# A nanobody against a helical face of FlgN

This site on FlgN from Opitutaceae mixes aliphatic side chains with arginines and acidic residues, all carried on helices. A binder has to cover the nonpolar surface while leaving each charge with a partner or with access to water.

Target sequence: MNNTATACEELLAALREELAGYGGVLALFDEQQTHLWNRDAARVAATAVAIDEMMQTVSRQRSVREAWVAGFARARQRPATSTLLDLLPLFPEDTQILLRALVTEISRLLRRVRRRARQNHQLLTRVCQLHHELLALVRPDSRADSTYSADGRLPAPAGSTLRIAG

Starting nanobody (VHH): QVQLVESGGGLVQAGGSLRLSCAASGFTFNPILMAWYRQAPGKEREWVAAILVATGETKYADSVKGRFTISRDNAKNTVYLQMNSLKPEDTAVYYCYVLSLNHYWGQGTQVTVSA

Predicted complex (target, then binder):
Amino acid sequence: MNNTATACEELLAALREELAGYGGVLALFDEQQTHLWNRDAARVAATAVAIDEMMQTVSRQRSVREAWVAGFARARQRPATSTLLDLLPLFPEDTQILLRALVTEISRLLRRVRRRARQNHQLLTRVCQLHHELLALVRPDSRADSTYSADGRLPAPAGSTLRIAG
Amino acid sequence: QVQLVESGGGLVQAGGSLRLSCAASGFTFNPILMAWYRQAPGKEREWVAAILVATGETKYADSVKGRFTISRDNAKNTVYLQMNSLKPEDTAVYYCYVLSLNHYWGQGTQVTVSA
């Protein structure tokens, strides 16, 4: 058994893990959007934390795989900036097909993640802006010389700063 | 639970045809690629054909190009291998392969091509 076969298996497994991560992020965006429509603030906050944690995990996984690819390229006297697709001819034919399938699907999921992140950010920003406007309407002097309500609500930041639940 | 059920194998004379089927079910993450491999007695398992689920793109091993056709039923997770102009060298156990978040193998179906 040679090291090339083991290296191919490791790369394929790493790509599958990365793919699973992006799929998980998309599922969490779907869940969060449902919670937003149901006005369930606690679950919106919980899914926001889960999305952030999963994105961090996927980012670490991608970095490890990119370092692996750079090392693989260097070992075969190819530029360290070589993409996995540039290196395909160096792999067995059936591995090339599997790699192409995984890279293609990761790319498709990444585009969907980016699109969903923009949509979700716009929705969250709008909800935060509307909430701030409602608070200002109900308590127009809450930042200056507010009455009893100011003495009871120390937690709110001053001014027009948006409060982002994290 | 993921299940792959192969069918369509059998005995056929050289020059004949067979169609293999593999019904795939139980996936929570849709398949990315579906393929056929084969293993002749005393030899290593070898790739035969693959189809990329998202694009429909197909690829074939050189030994079967022009004779075998892989296809997929879009309404079902079922992949087919149409094998024409069969040769004794095609005698093997044929395995269905599905790539998803994990990879999965069928139990195999015997194809025997008599001279």
């Amino acid at each position: 058994m040679n090291n090339t076969a083991t290296a191919c298996e490791e790369l394929l497994a790493a790509l599958r893990e990365e793919l699973a991560g992006y799929g998980g992020v998309l599922a969490l965006f779907d869940e969060q959007q449902t919670h937003l429509w149901n006005r369930d603030a606690a679950r919106v906050a919980a899914t926001a934390v889960a999305i952030d944690e999963m994105m961090q995990t996927v980012s670490r996984q991608r970095s490890v795989r990119e370092a692996w690819v750079a090392g693989f390229a260097r070992a075969r006297q190819r530029p360290a900036t070589s993409t996995l697709l540039d290196l395909l001819p160096l792999f067995p034919e059936d591995t090339q097909i599997l790699l192409r399938a995984l890279v293609t699907e990761i790319s498709r999921l990444l585009r969907r993640v980016r699109r969903r992140a923009r949509q979700n950010h716009q929705l969250l920003t709008r909800v935060c802006q509307l909430h701030h406007e409602l608070l200002a309407l109900v308590r127009p002097d809450s930042r200056a010389d507010s009455t009893y309500s100011a003495d009871g609500r120390l937690p709110a930041p001053a001014g027009s700063t948006l409060r982002i639940a994290g | 639970q993921v299940q792959l059920v192969e069918s369509g194998g059998g005995l056929v004379q050289a020059g004949g045809s067979l169609r293999l089927s593999c019904a795939a079910s139980g996936f929570t993450f849709n398949p990315i690629l579906m393929a056929w491999y084969r293993q002749a007695p005393g030899k290593e398992r070898e790739w035969v054909a693959a189809i990329l689920v998202a694009t429909g793109e197909t690829k074939y091993a050189d030994s079967v190009k022009g004779r075998f056709t892989i296809s997929r039923d879009n309404a079902k997770n079922t992949v087919y291998l149409q094998m024409n102009s069969l040769k004794p060298e095609d005698t093997a156990v044929y395995y269905c392969y599905v790539l998803s978040l994990n990879h999965y193998w069928g139990q195999g179906t015997q194809v025997t091509v008599s001279a």

All structures and outcomes here are computed predictions, and none is a laboratory measurement. Numbering is sequential along each chain rather than by an antibody scheme. Every edit is to the binder, and each variant is built on and compared with the incumbent, the best design so far.

## Around target L19, I97 and L98

The first variant combines F29I and Y97V. Binder F29 rests on target L19 and L109, and Y97 on target L98. The prediction is that the pair greatly weakens binding. No reliable pose emerges; lost aromatic coverage is a plausible cause, but neither edit can be singled out.

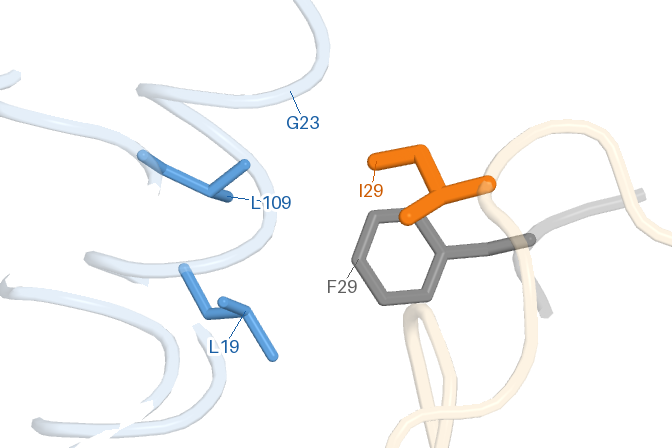
F29I beside target L19, G23 and L109, with the old side chain gray, the new one orange and target residues blue. Each close-up shows one of several predicted models, with close polar atoms joined by dashes; the text follows the consensus of the predictions, so the two can differ.

Y97I changes only the tyrosine lying against target L98. Following this edit, the modelled complex is less stable. Isoleucine finds no lasting contact, and binder F29 and L33 lose target L109 and L98, respectively. New hydrogen bonds elsewhere, to target D94 and R16, apparently cannot make up for the ring's reach.

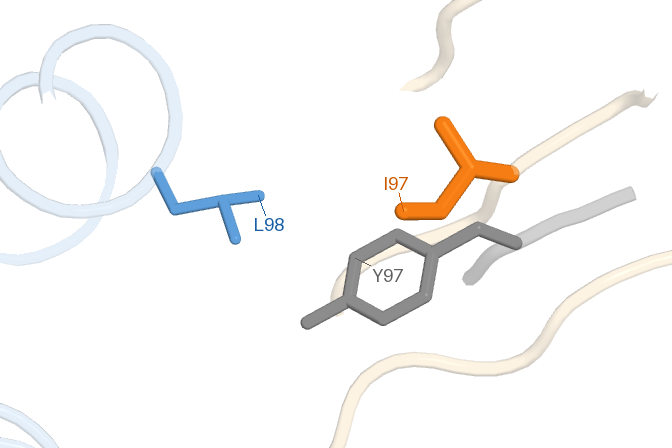
Y97I beside target L98.

L33A shortens a CDR1 leucine that touches target I97, L98 and A101. The result is predicted to be a better binder and becomes the incumbent. Alanine only grazes target L98 and A101, but binder A50 and L52 now meet target I97, and binder E57 forms a salt bridge with target R100. Removing bulk may let CDR2 settle closer.

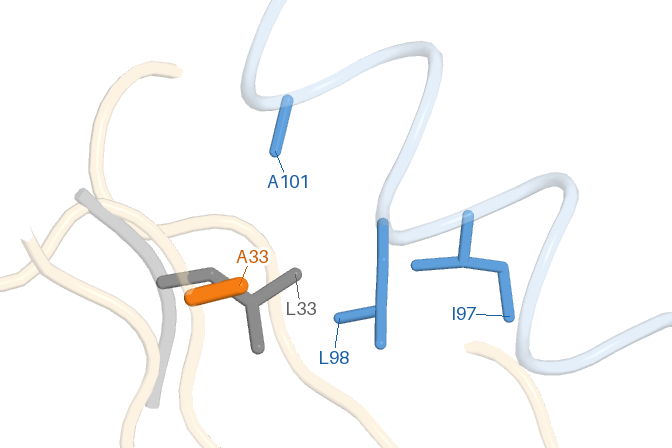
L33A with target I97, L98 and A101.

K59F comes with H103E. Binder K59 lies on target I97, close to the like charge of target R100, while H103 leans on target R16. The variant is predicted to enhance affinity, and both edits carry forward. F59 keeps the contact with I97, and E103 forms a salt bridge with R16. Relieved repulsion and the new charge pair could each contribute.

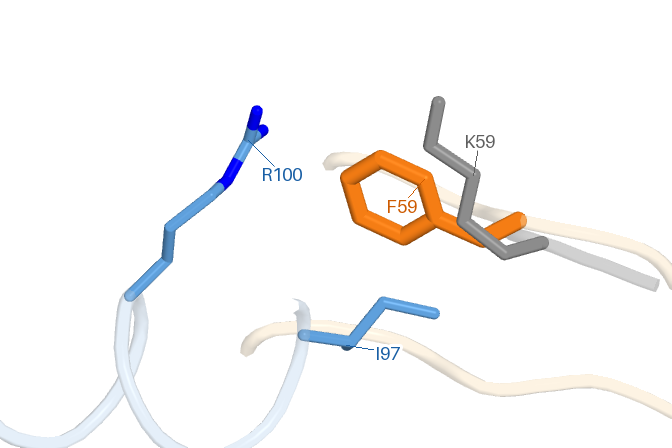
K59F near target I97 and R100.

## The CDR loops across the helices

L52F, F59I and S100Y arrive together. Binder L52 brushes target I97 and A101, F59 covers target I97, and S100 grazes target R16. Predicted binding deteriorates sharply. The binder has no dependable placement, so contacts cannot explain the loss.

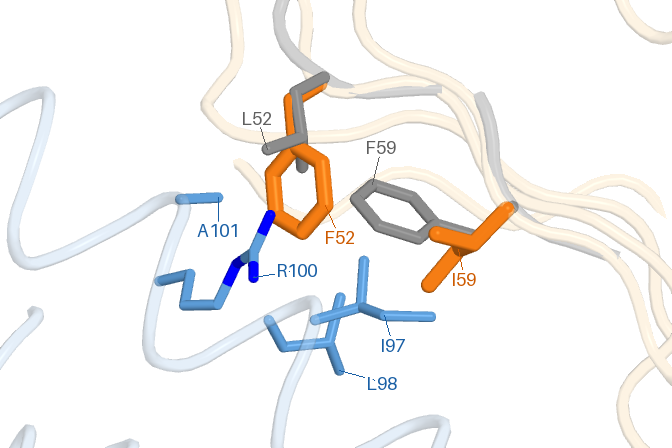
L52F and F59I, overlaid on the earlier design's pose, with target I97, L98, R100 and A101.

Next come F29Y, I32V and L52I. Binder F29 touches target L19, E105 and L109, I32 touches target A101 and E105, and L52 skims target I97 and A101. The computed interface is better than the incumbent's, and all three edits are kept. Y29 retains the ring's contacts and hydrogen-bonds to E105, V32 adds target L102, and I52 sits against target I97, R100 and A101. Both the hydroxyl and a closer aliphatic fit may help.

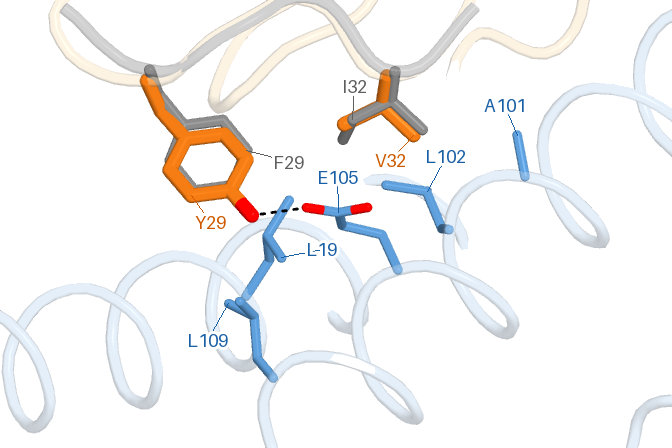
I32V and F29Y with target L19, A101, L102, E105 and L109.

## The rim at target R16 and R108

N102G removes a CDR3 side chain that only just reaches target R16. The expectation is that binding is essentially unchanged, and the incumbent stays. Glycine makes the same marginal contact, suggesting that the amide contributes little.

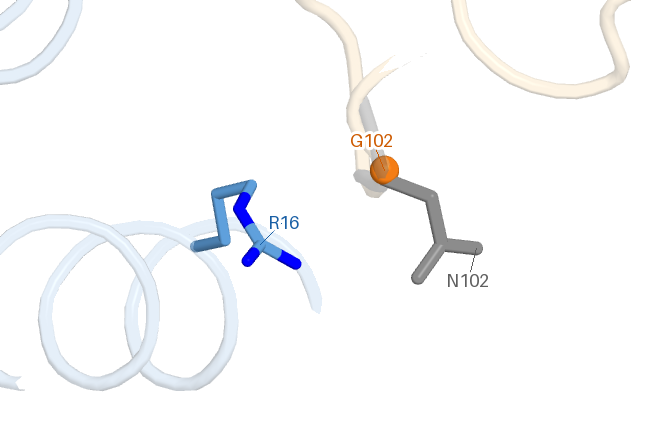
N102G beside target R16.

A54Y enlarges a CDR2 residue in light contact with target T104, E105 and R108. Afterwards, the modelled complex is about equally stable, and the edit is not kept. Tyrosine lies against T104 and R108, but covering these polar residues seems to earn little.

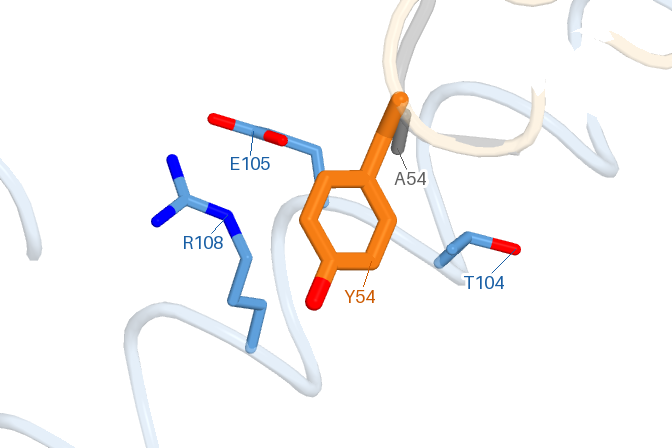
A54Y near target T104, E105 and R108.

## The nonpolar patch and its neighbouring charges

Y29L, F59W and S100E alter all three loops. Binder Y29 covers target L19 and L109 and hydrogen-bonds to target E105, F59 rests on target I97, and S100 brushes target R16 and L19. This is predicted to be a worse binder. L29 holds no steady contact, whereas W59 and E100 keep their predecessors' partners. Losing the tyrosine is the likeliest cause, though it is not isolated.

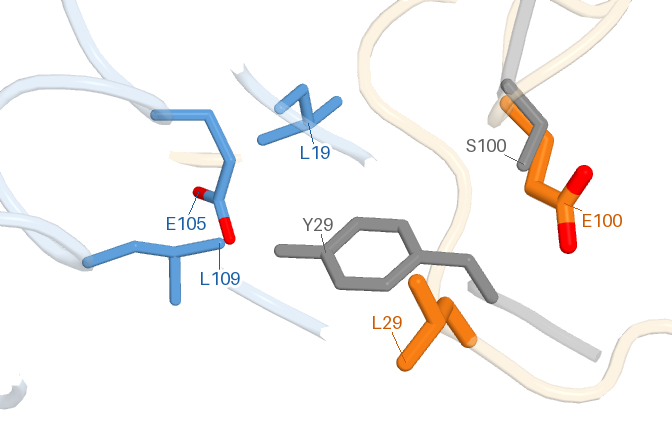
Y29L and S100E with target L19, E105 and L109.

I52V trims a carbon from the side chain touching target I97, R100 and A101. The variant is predicted to roughly preserve affinity, and the incumbent stands. Valine keeps only A101, so the other contacts appear dispensable here.

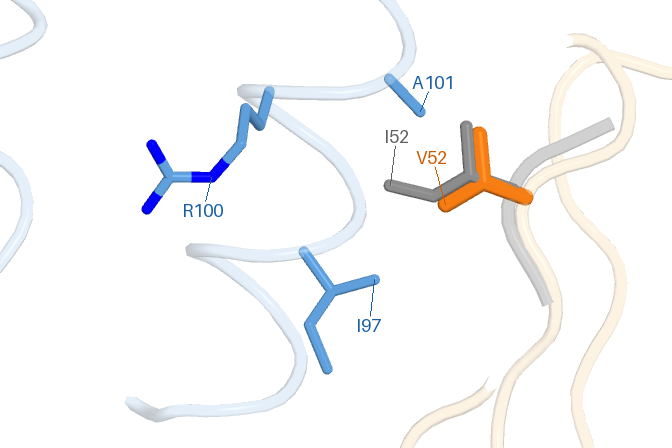
I52V with target I97, R100 and A101.

Y97W enlarges the ring on target L98, while S100A removes a hydroxyl from the serine skimming target R16 and L19. Computed binding deteriorates greatly, and no trustworthy pose remains. Tryptophan may fit poorly where tyrosine sits, although S100A could share the blame.

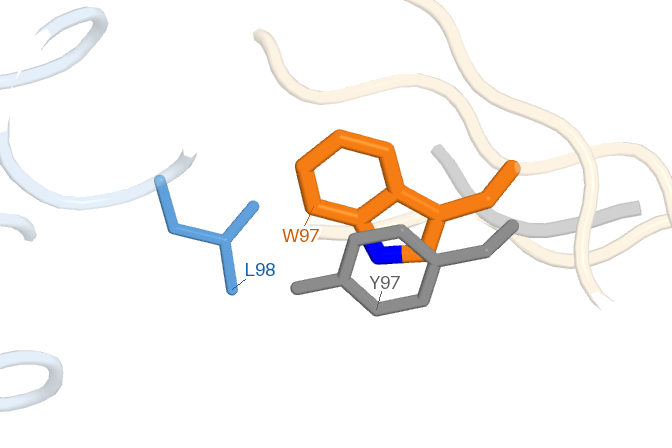
Y97W beside target L98.

V32L, A50D and I52Q are tried together. Binder V32 contacts target A101, L102 and E105, A50 contacts target I97, and I52 spans target I97, R100 and A101. The predicted interface is far worse than the incumbent's. L32 keeps only E105, and D50 and Q52 touch only I97. Elsewhere, binder Y29 loses target L19, Y37 loses its packing against target D94, and L101 loses its backbone hydrogen bond to target R16. Polar groups against a nonpolar isoleucine are probably costly, and the larger L32 may also shift the fit.

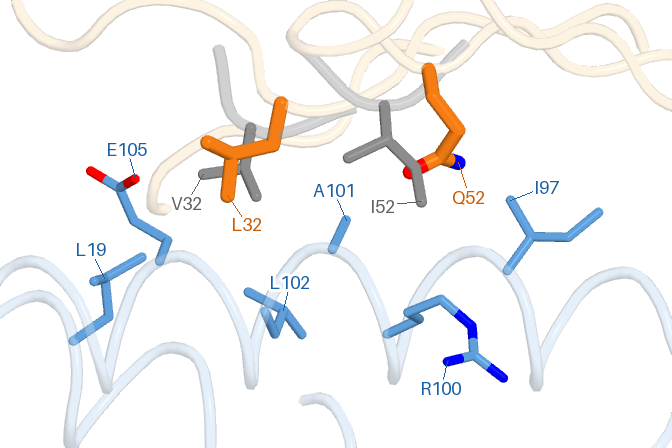
V32L and I52Q with target L19, I97, R100, A101, L102 and E105.

## The CDR2 edge and CDR3

A54I places a branched side chain where alanine grazes target T104, E105 and R108. Binding is expected to stay about the same, so alanine is retained. Like tyrosine, isoleucine settles on T104 and R108, again suggesting that extra contact at this edge is worth little.

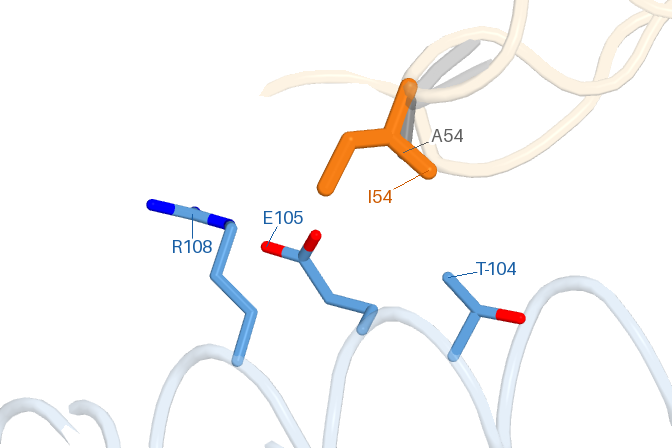
A54I near target T104, E105 and R108.

I52V is paired with S100D. Binder I52 meets target I97, R100 and A101, and S100 lightly touches target R16 and L19. With both edits, the computed complex is less stable. V52 keeps only A101, D100 skims target R16, L19 and L102, and binder Y29 loses target L19 and E105, including the hydrogen bond. Since I52V alone is neutral, the aspartate is the likely cause, by itself or in combination.

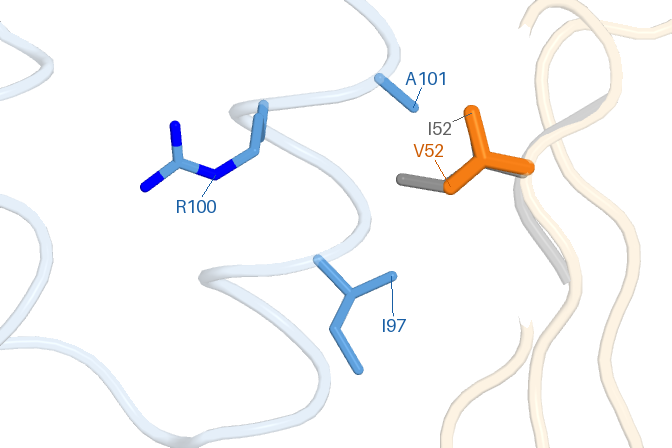
I52V beside target I97, R100 and A101.

## Around target L98 and L102

Y29H, L99G and L101H replace three large side chains. Binder Y29 engages target L19, E105 and L109, and L99 lies against target R16, L98 and L102. Binder L101 covers target L19 and A20 while its backbone hydrogen-bonds to R16. The prediction is a much worse binder, with no settled pose. Removing so much nonpolar surface is a plausible reason, but the individual effects are unknown.

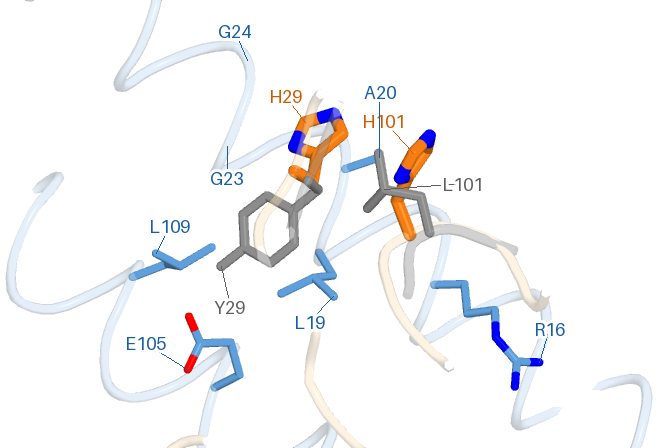
Y29H and L101H with target residues including R16, L19, A20, E105 and L109.

A33T enlarges the alanine that just reaches target L98 and A101. The variant is predicted to lower affinity. Threonine presses on L98, so the contacts alone do not explain the drop. Leucine also fares worse than alanine here, which suggests that space is limited.

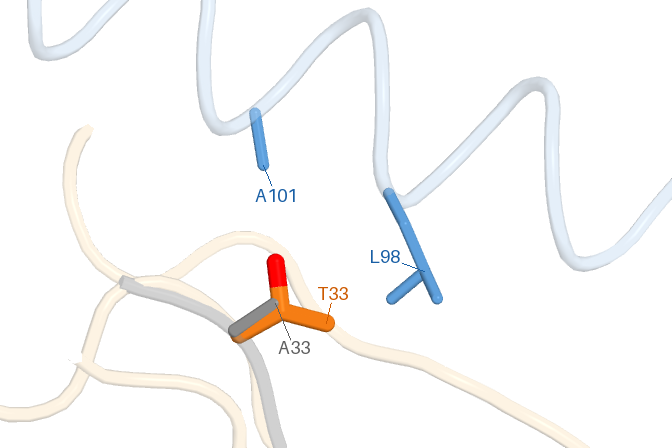
A33T beside target L98 and A101.

F59P, L99W and N102I form another variant. Binder F59 covers target I97, L99 contacts target R16, L98 and L102, and N102 brushes R16. Modelled binding deteriorates severely, leaving no credible pose. Proline could distort the backbone and tryptophan could crowd the helices, but neither is tested alone.

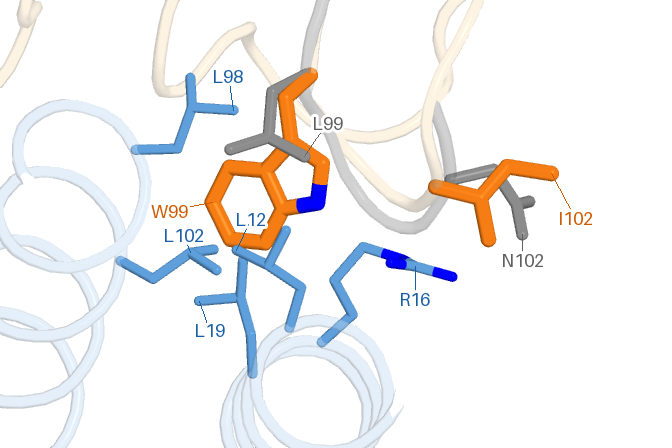
L99W and N102I, overlaid on the earlier design's pose, with target L12, R16, L19, L98 and L102.

## CDR2 along target I97 to T104

I52V, T55I and F59Y all fall in CDR2. Binder I52 touches target I97, R100 and A101, T55 grazes target T104, and F59 rests on I97. The predicted interface is about as good as the incumbent's, and the edits are not adopted. V52 keeps A101, I55 has no persistent contact, and Y59 still covers I97, so either ring seems to serve.

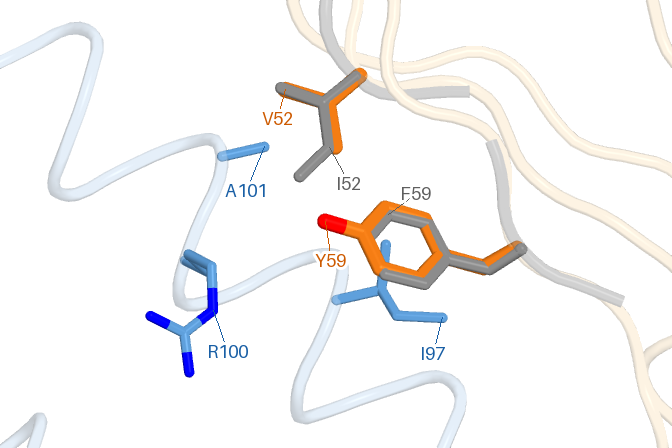
I52V and F59Y with target I97, R100 and A101.

## The whole interface

The best design carries F29Y, I32V, L33A, L52I, K59F and H103E. Its interface is modelled with confidence, and it is predicted to bind far better than the starting nanobody.

Final sequence: QVQLVESGGGLVQAGGSLRLSCAASGFTYNPVAMAWYRQAPGKEREWVAAIIVATGETFYADSVKGRFTISRDNAKNTVYLQMNSLKPEDTAVYYCYVLSLNEYWGQGTQVTVSA

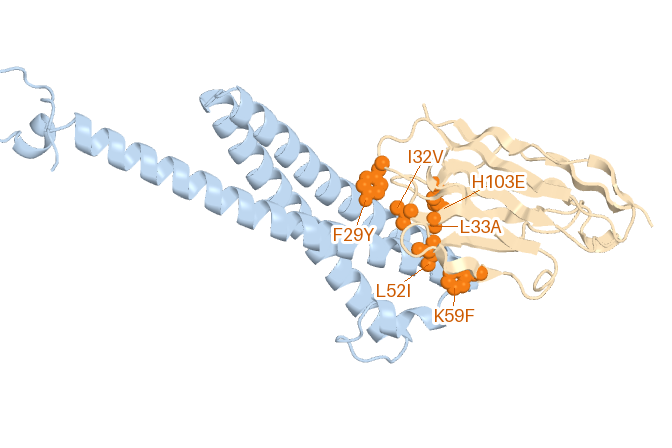
The final complex, with the target pale blue, the binder pale orange and side chains that differ from the start as orange spheres.

The predictions favor nonpolar coverage of the helices, with polar partners for nearby charges. On the binder, that means tyrosine at 29 to cover target L19 and L109 and hydrogen-bond to target E105, tyrosine at 97 to reach target L98, and leucines at 99 and 101 over target L102 and L19. Compact aliphatic residues suit binder positions 32 and 52, and alanine is preferred at 33.

Target I97 is surrounded by binder W47, A50, I52 and an uncharged ring at 59. Binder Y37 hydrogen-bonds to target D94, and binder E103 pairs with target R16. Several of these preferences rest on grouped edits or on contacts alone.

Binder positions 54 and 102 tolerate the single edits tried, without predicted gain. The predictions argue against bulk at 33 and against replacing Y97. Less directly, they disfavor polar side chains against target I97, a positive charge beside target R100, an acid at binder position 100, and stripping nonpolar surface from CDR1 and CDR3.